Designing a minibinder for a STAS domain-containing protein

The target is a STAS domain-containing protein from Phycisphaerae.

Target sequence: MQPDSTGQSMFVTPRVEGRCLTLRLRGPSINERESFIITTEAAKSIEAADDVCAFLVLDMQEISFISSMGIGMLLDLRKRATARKMKIVLANVGDQLNTLLSIVKLEKLLSVCNSERDLKRALR

Starting binder sequence: MKKIEEFSKDHDISLPELQNLLKKNPKAIKTKKDFLKKVENLDDDELEEEIYKFLRKQAEIAKQ

Predicted complex (target, then binder):
């Protein structure tokens, strides 16, 4: 069994840098099973974050596909981040995934970044 | 928790599948138009709820 409390889980790789808690989500797909596991693992990191953390950054570079359950996961993580006074940001969202997320207007609820410039602006 | 997961599983739709549905299916297109009209005047909590409703409805349409 892979260690589940070390930040080196099979689905979520956490990293803290400055005021950012960054969670790399392991891909390529976020469907029902991945959504449940990622939510569980990410919740632990969000609850454990130092109060100086102002941003929850979800690193989406490995993610090519997402289902409606995956959208639900993102909304749940946004709610958890808001409860900890953290702004949620999606980083490294490729063009295809960005187009898919725009179908549901997710950009109205969280920052969706597909470049280093976008990310820099979202983290200000 | 188990009941909610089973319900969600029955109404899951991949976003690529949804994108294709929106190109071809009149009910899906109308549901998106209705969704877009609703979200113009919603706060964040209301928008979140409408996103869930929209996705569930689209998954239902896809199964027809």
């Amino acid at each position: 069994m892979q260690p589940d409390s070390t930040g080196q889980s099979m689905f979520v790789t956490p990293r803290v840098e400055g005021r950012c808690l960054t969670l790399r989500l392991r891909g390529p797909s976020i469907n029902e099973r991945e959504s449940f596991i990622i939510t569980t693992e990410a919740a632990k990191s969000i609850e454990a974050a130092d109060d100086v953390c102002a941003f929850l950054v979800l690193d989406m570079q490995e993610i090519s596909f997402i289902s409606s359950m995956g959208i639900g996961m993102l909304l749940d993580l946004r709610k958890r981040a808001t409860a900890r006074k953290m702004k949620i940001v999606l980083a490294n969202v490729g063009d295809q995934l960005n187009t898919l997320l725009s179908i549901v207007k997710l950009e109205k609820l969280l920052s969706v970044c597909n470049s280093e410039r976008d990310l820099k602006r979202a983290l200000r | 928790m188990k009941k909610i997961e089973e319900f969600s599983k029955d109404h899951d739709i991949s976003l690529p599948e949804l994108q294709n549905l929106l190109k071809k299916n009149p009910k899906a297109i109308k549901t998106k138009k209705d969704f877009l009209k609703k979200v113009e005047n919603l706060d964040d909590d209301e928008l979140e709820e409408e996103i869930y409703k929209f996705l569930r409805k689209q998954a239902e349409i896809a199964k027809q």

All structures and binding outcomes here are computed predictions, with no affinity measurements behind them.

How does the starting binder respond to Glu5Phe/Leu15Val/Tyr52Arg/Leu55Ala?

Prediction: It ranks far lower, so the starting design remains the parent sequence. Val15 keeps touching target Leu100 but loses leucine's packing on Ile66 and Ile71 and its backbone hydrogen bond to Ile66. Ala55 no longer reaches target Ile71 or Val104, and Phe5 leaves Phe36. Arg52 trades a hydrogen bond to target Gly72 for a salt bridge with Asp76. Lost hydrophobic packing probably matters, though no single replacement can be blamed.

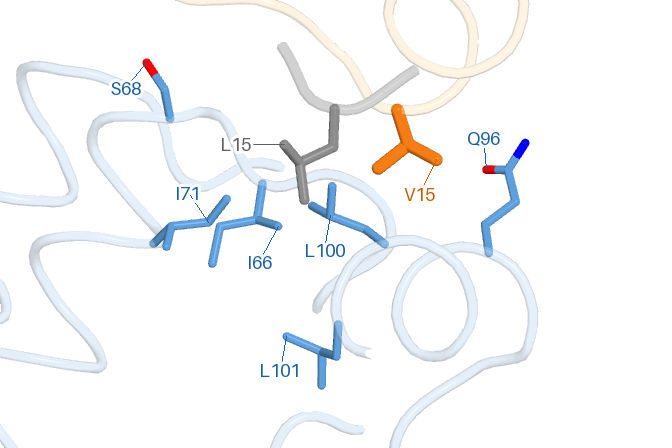
Leu15Val near target Ile66, Ile71 and Leu100, with the old side chain gray, the new one orange and target residues blue. In every panel, a dashed line is a polar contact in that particular model; the text follows the consensus of the predictions, so the two can differ.

What does Leu36Ile do in the binder's third helix?

Prediction: Computed binding is about the same, and the parent sequence stays. Either isomer rests against target Lys105, suggesting that this contact tolerates a change in branching. Elsewhere, binder Tyr52 loses its hydrogen bond to target Gly72 at little apparent cost.

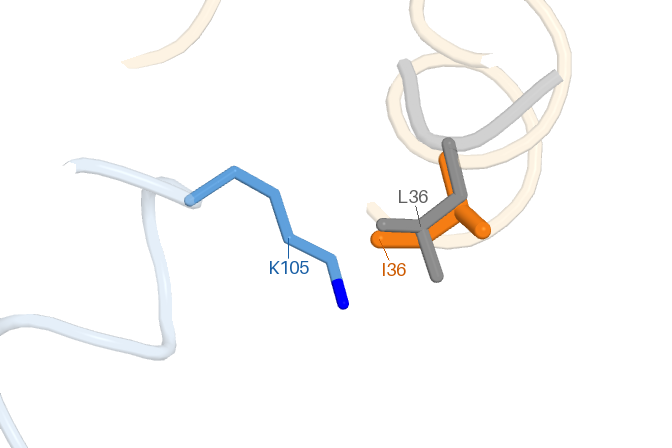
Leu36Ile beside target Lys105.

What follows from Glu5Asp/Lys9Tyr/Pro16Asn/Asp44Arg?

Prediction: The variant is a much poorer predicted binder and is set aside. It cannot be placed reliably on the target. In the parent sequence, Glu5 lies against target Phe36, Lys9 against Glu32, and Pro16 against Phe65 and Leu100. Asp44 forms a salt bridge with target Arg78, so an arginine there could turn attraction into repulsion, although this step does not isolate that effect.

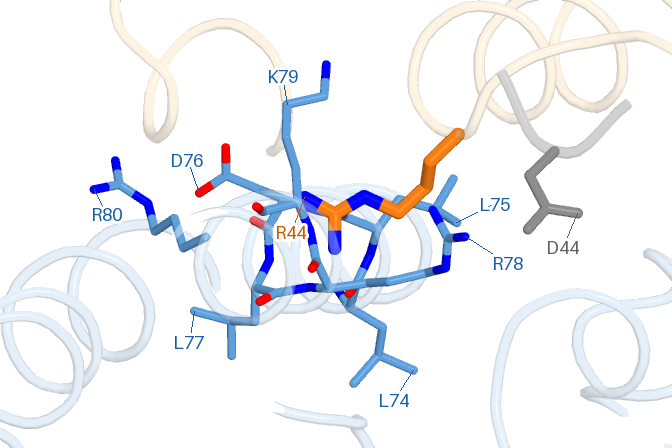
Asp44Arg near target Arg78 and Lys79, with the variant laid onto the earlier design's pose.

How does Ser8Leu, in the first helix, fare?

Prediction: Computed binding goes up, and this becomes the parent sequence. Serine has no stable contact with the target, whereas leucine reaches Ser68 and Met69. Binder Leu15 also picks up target Ser67. The gain probably comes from covering the hydrophobic methionine with a longer, nonpolar side chain.

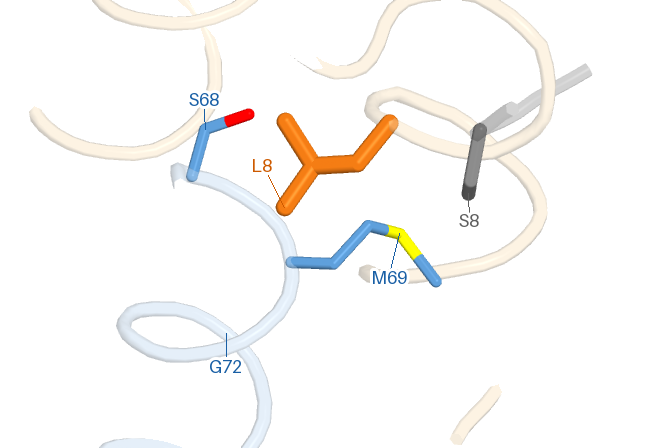
Ser8Leu with target Ser68, Met69 and Gly72.

What is the effect of Leu55Phe in the fourth helix?

Prediction: The replacement is computed to be strongly unfavorable, and leucine stays. Phenylalanine retains the contacts with target Ser68, Ile71 and Val104 and adds Leu100. However, binder Leu15 loses target Ser67, Gln19 loses Ile103, and Glu48 loses a salt bridge with Arg78. The ring may be too bulky to fit without displacing other parts of the interface.

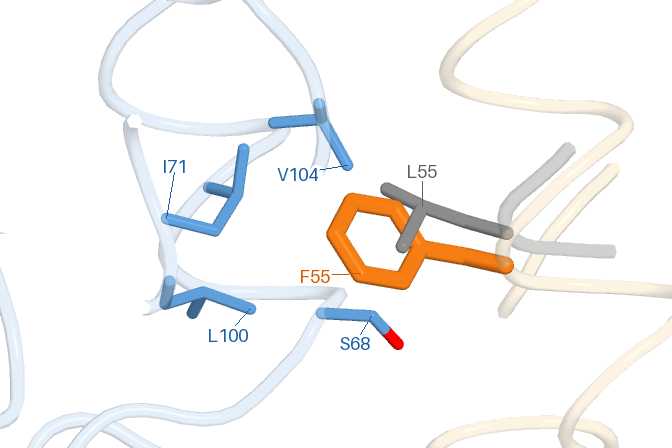
Leu55Phe among target Ser68, Ile71, Leu100 and Val104.

What happens with Ser14Lys, in the loop before the second helix?

Prediction: The rank is essentially unchanged, so the parent sequence is kept. Serine only grazes target Ile66 and Ser67, and lysine brushes these and Asn31 just as lightly. The added length and charge seem to find no firm partner.

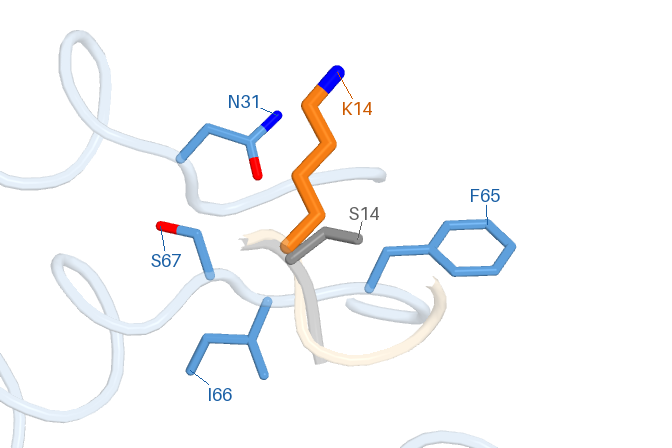
Ser14Lys near target Asn31, Phe65, Ile66 and Ser67.

Where does Lys32His, in the third helix, leave the design?

Prediction: It ranks about level with the parent sequence and is not adopted at this step. Lysine hardly reaches target Ile103, while histidine packs against it and hydrogen bonds to its backbone. The contacts do not explain why this brings no clear gain.

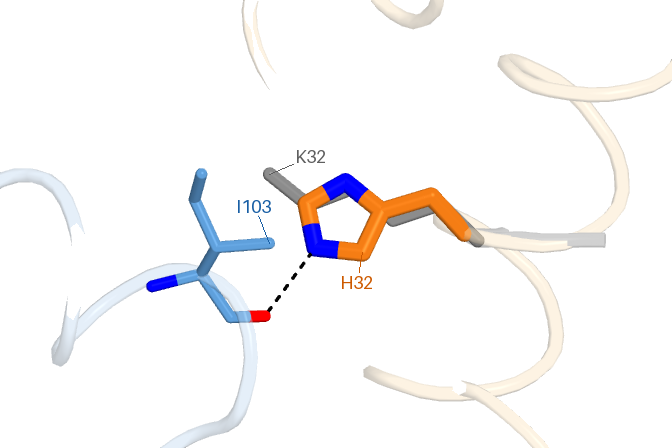
Lys32His next to target Ile103.

What comes of Leu47Phe in the fourth helix?

Prediction: Computed binding goes down sharply, and the replacement is dropped. Leucine sits against target Lys108 and Leu109, but phenylalanine turns up at Ser68 and Ile71, on a different part of the surface. Binder Met1 also loses its contacts with target Phe36, Thr39 and Asp76. The binder appears to shift its pose, perhaps because the original site cannot accommodate a ring.

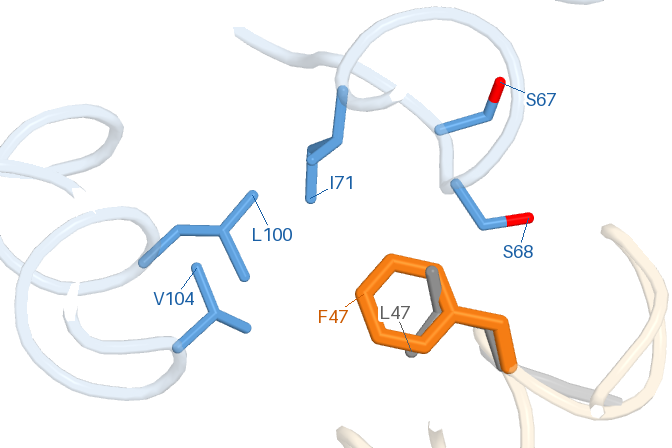
Leu47Phe near target Ser68 and Ile71, with the old binder laid onto the new pose.

How does Ile4Phe, in the first helix, compare?

Prediction: The outcome is roughly neutral, leaving the parent sequence in place. Phenylalanine keeps isoleucine's contacts with target Met69 and Gly72 and extends to Met73 and Asp76. Binder Glu5 gains target Phe36, but Met1 lets go of Phe36, Thr39 and Asp76. These gains and losses may cancel.

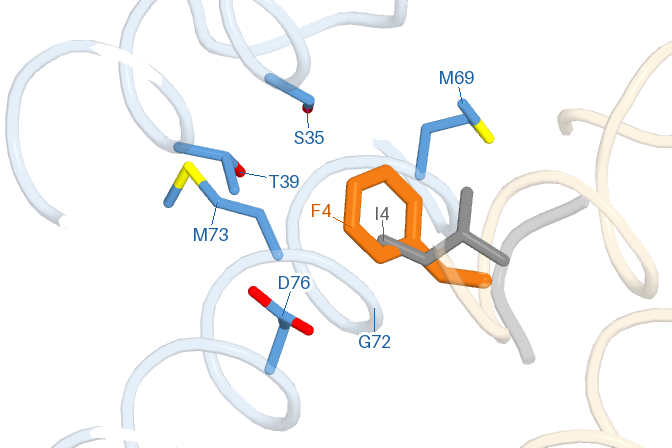
Ile4Phe with target Met69, Gly72, Met73 and Asp76.

What does Phe35Leu do in the third helix?

Prediction: This variant ranks far lower and is not kept. Phenylalanine packs against target Val104, whereas the leucine variant has no dependable modelled pose. Hydrophobic character alone seems insufficient here. The larger ring may be needed to meet the valine or to support the binder's own helices.

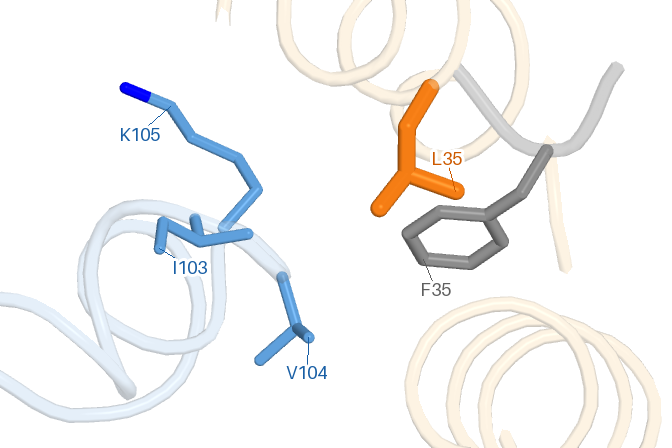
Phe35Leu near target Ile103, Val104 and Lys105.

What is the result of Ile13Leu/Leu22Ala/Ile51Val/Tyr52Phe?

Prediction: The set is computed to be highly unfavorable, and the parent sequence stands. The variant's position on the target is uncertain. Before the change, Ile13 hydrogen bonds to target Ser68 through its backbone, Leu22 skims Ile103, and Ile51 packs on Leu75 and Val104. Phe52 lacks a hydroxyl for bonding to target Gly72, but that bond also disappears in the neutral Leu36Ile step. The smaller side chains at 22 and 51 may contribute by leaving gaps.

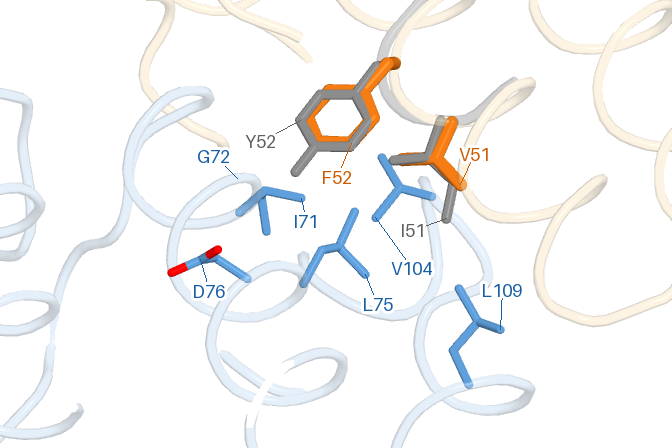
Tyr52Phe and Ile51Val near target Gly72, Leu75 and Val104.

How does the binder fare with Met1Tyr/Val39Tyr/Asp44Leu/Asp45Tyr?

Prediction: Computed binding falls steeply, so none of these carries forward. No trustworthy pose emerges. In the parent sequence, Asp44 and Asp45 pair with target Arg78 and Lys79, respectively, and uncharged replacements cannot make those salt bridges. The tyrosines also add bulk at Met1, which lies on target Phe36 and Thr39, and at Val39, which has no lasting target contact. Any of these could contribute.

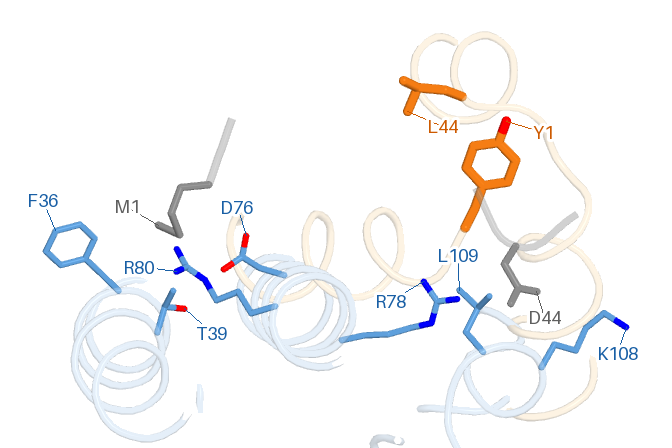
Met1Tyr and Asp44Leu near target Phe36, Thr39 and Arg78, with the variant laid onto the earlier design's pose.

What about Ile13His/Gln19Val/Glu48Trp/Leu55Met?

Prediction: This is a far poorer predicted binder, and it is discarded. Its placement is too uncertain to assign new contacts. Trp48 removes the charge that pairs with target Arg78, a plausible cost. The other replacements alter residues that meet target Ser68 (Ile13), Leu100 and Ile103 (Gln19), and Ser68, Ile71 and Val104 (Leu55), so the cause remains open.

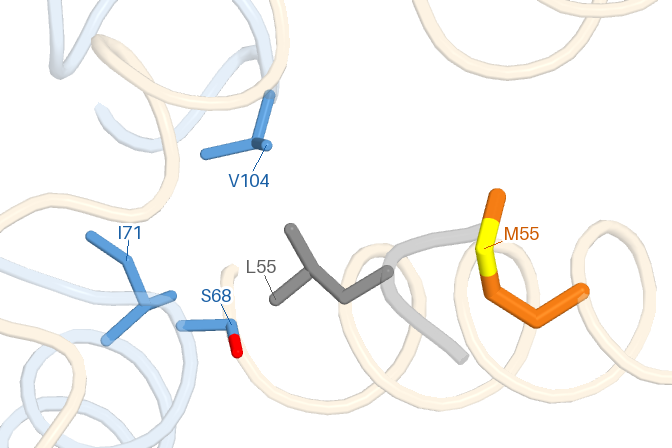
Leu55Met near target Ser68, Ile71 and Val104, with the variant laid onto the earlier design's pose.

Where does Pro16Ser/Phe35Val/Phe54Leu/Leu55Lys rank?

Prediction: It ranks far lower than the parent sequence, which is retained. The complex has no well-defined arrangement. Binder Phe35, Phe54 and Leu55 normally gather around target Val104, and this step shrinks the aromatic residues while bringing a charge to that nonpolar patch. Ser16 also replaces the proline lying on target Phe65 and Leu100. The result with Phe35Leu suggests that losing that ring could be damaging enough by itself.

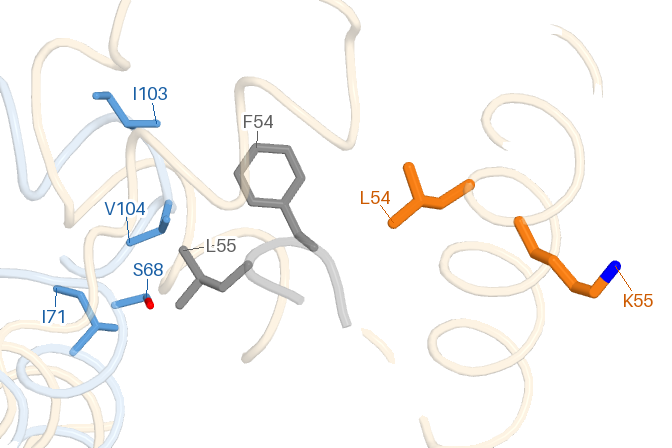
Leu55Lys and Phe54Leu near target Ile71, Ile103 and Val104, with the variant laid onto the earlier design's pose.

What does Asp12Phe/Gln19Leu/Leu36Ile/Ile51Glu bring?

Prediction: The combination is computed to be very unfavorable and is left behind. It yields no credible pose. Asp12 hydrogen bonds to target Ser67 and Ser68 and to the backbone of Ser68 and Met69, a role that a phenyl ring cannot fill. Glu51 puts a charge where isoleucine meets target Leu75 and Val104. These look likelier causes than Leu36Ile, which is neutral alone, while the part played by Gln19Leu is unknown.

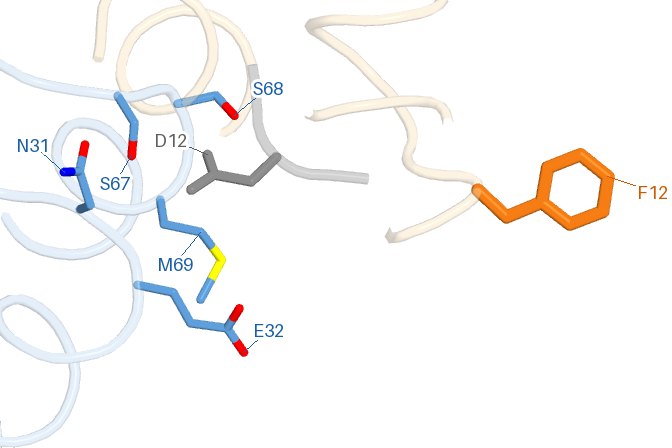
Asp12Phe near target Ser67, Ser68 and Met69, with the variant laid onto the earlier design's pose.

How does Leu15Tyr, at the start of the second helix, turn out?

Prediction: Computed binding goes down, and leucine is kept. Tyrosine still touches target Leu100 but gives up the packing on Ile66, Ser67 and Ile71 and the backbone hydrogen bond to Ile66. Binder Pro16 and Gln19 lose target Leu100 and Ile103, respectively. The smaller valine in the first step also keeps only Leu100, suggesting that this site suits leucine's particular shape.

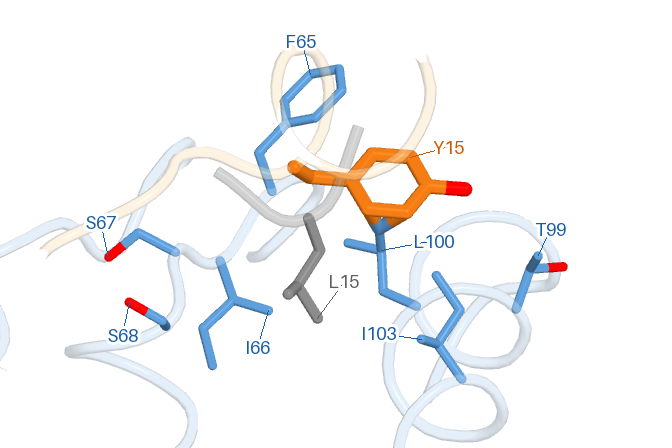
Leu15Tyr near target Ile66, Ser67 and Leu100.

What happens with Ser14Met/Pro16Glu/Lys32His/Leu47Ile?

Prediction: The variant ranks higher and becomes the parent sequence. Met14 packs against target Phe65, Ile66 and Ser67, where serine makes only glancing contact. Glu16 largely gives up proline's hold on target Phe65 and Leu100. His32 again hydrogen bonds to the backbone of target Ile103, and Ile47 preserves the contacts with Lys108 and Leu109. Binder Val39 gains target Lys108, and Phe54 gains Ile103. Methionine's nonpolar reach is a plausible contributor, and Lys32His is neutral alone, but the credit belongs to the set.

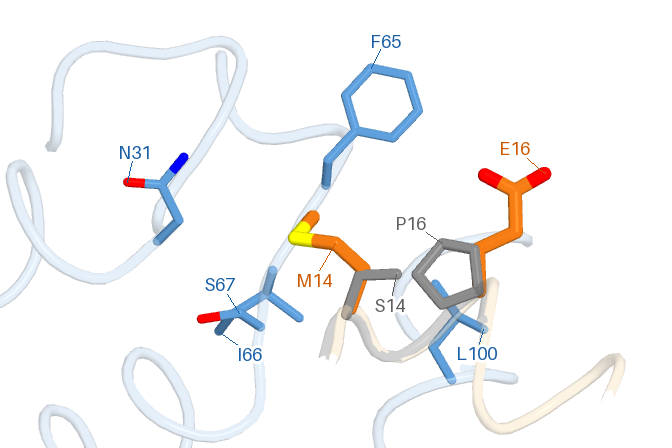
Pro16Glu and Ser14Met near target Phe65, Ile66, Ser67 and Leu100.

What does Met1Leu do at the binder's N-terminus?

Prediction: It makes a poorer predicted binder, so methionine stays. Leucine still packs on target Phe36 and Thr39, but the backbone hydrogen bond to Asp76 disappears. Binder Lys9 loses its salt bridge with target Glu32, and binder Glu5 comes close to that same negative charge. The branched side chain may nudge the first helix into a less suitable position.

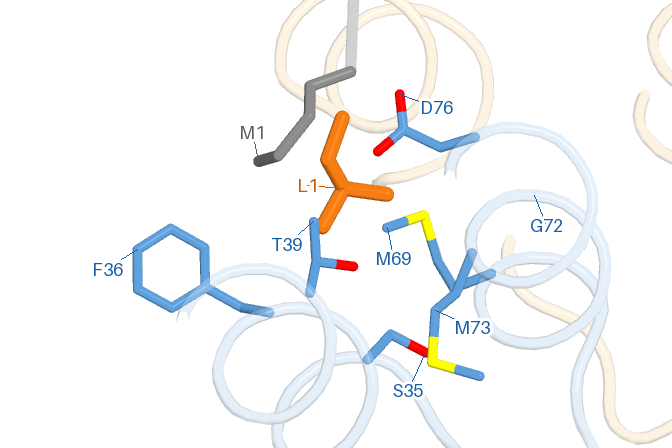
Met1Leu near target Phe36, Thr39 and Asp76.

The best design overall carries Ser8Leu/Ser14Met/Pro16Glu/Lys32His/Leu47Ile. It ranks far higher than the starting binder, and its interface is predicted with confidence.

Final binder sequence: MKKIEEFLKDHDIMLEELQNLLKKNPKAIKTHKDFLKKVENLDDDEIEEEIYKFLRKQAEIAKQ

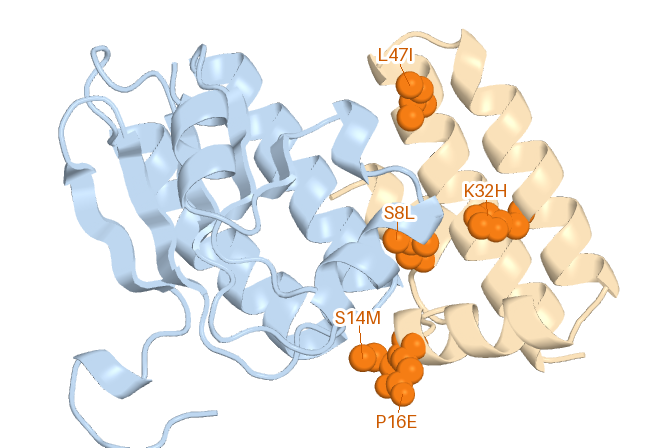
The whole final complex, with the target pale blue, the binder pale orange and side chains that differ from the start shown as orange spheres.

What does this target want from a binder?

The predictions favor closely fitted nonpolar side chains over target Ile71, Leu75, Leu100, Ile103 and Val104. Single replacements support leucine at binder positions 15 and 55 and phenylalanine at 35, with Ile51 and Phe54 completing the modelled patch. They also favor leucine at 8 against target Met69, methionine at 1 against Phe36 and Thr39, and leucine or isoleucine at 47 against Lys108 and Leu109. Met14 beside target Phe65 is supported only as part of a group.

Around this packing, the favored designs keep hydrogen bonds from binder Asp12 and the backbone of residues 13 and 15 to the target stretch from Ile66 to Met69. Binder Asp44, Asp45 and Glu48 face target Arg78 and Lys79, and Lys9 pairs with Glu32, although none of these charges is tested alone. Binder positions 4, 14, 32 and 36 tolerate the single replacements tried.

The predictions argue against aromatic rings at binder positions 15, 47 and 55, against shrinking Phe35 and, less directly, against removing the acidic residues or placing charges beside target Val104. They favor added contact where it leaves the rest of the interface in place.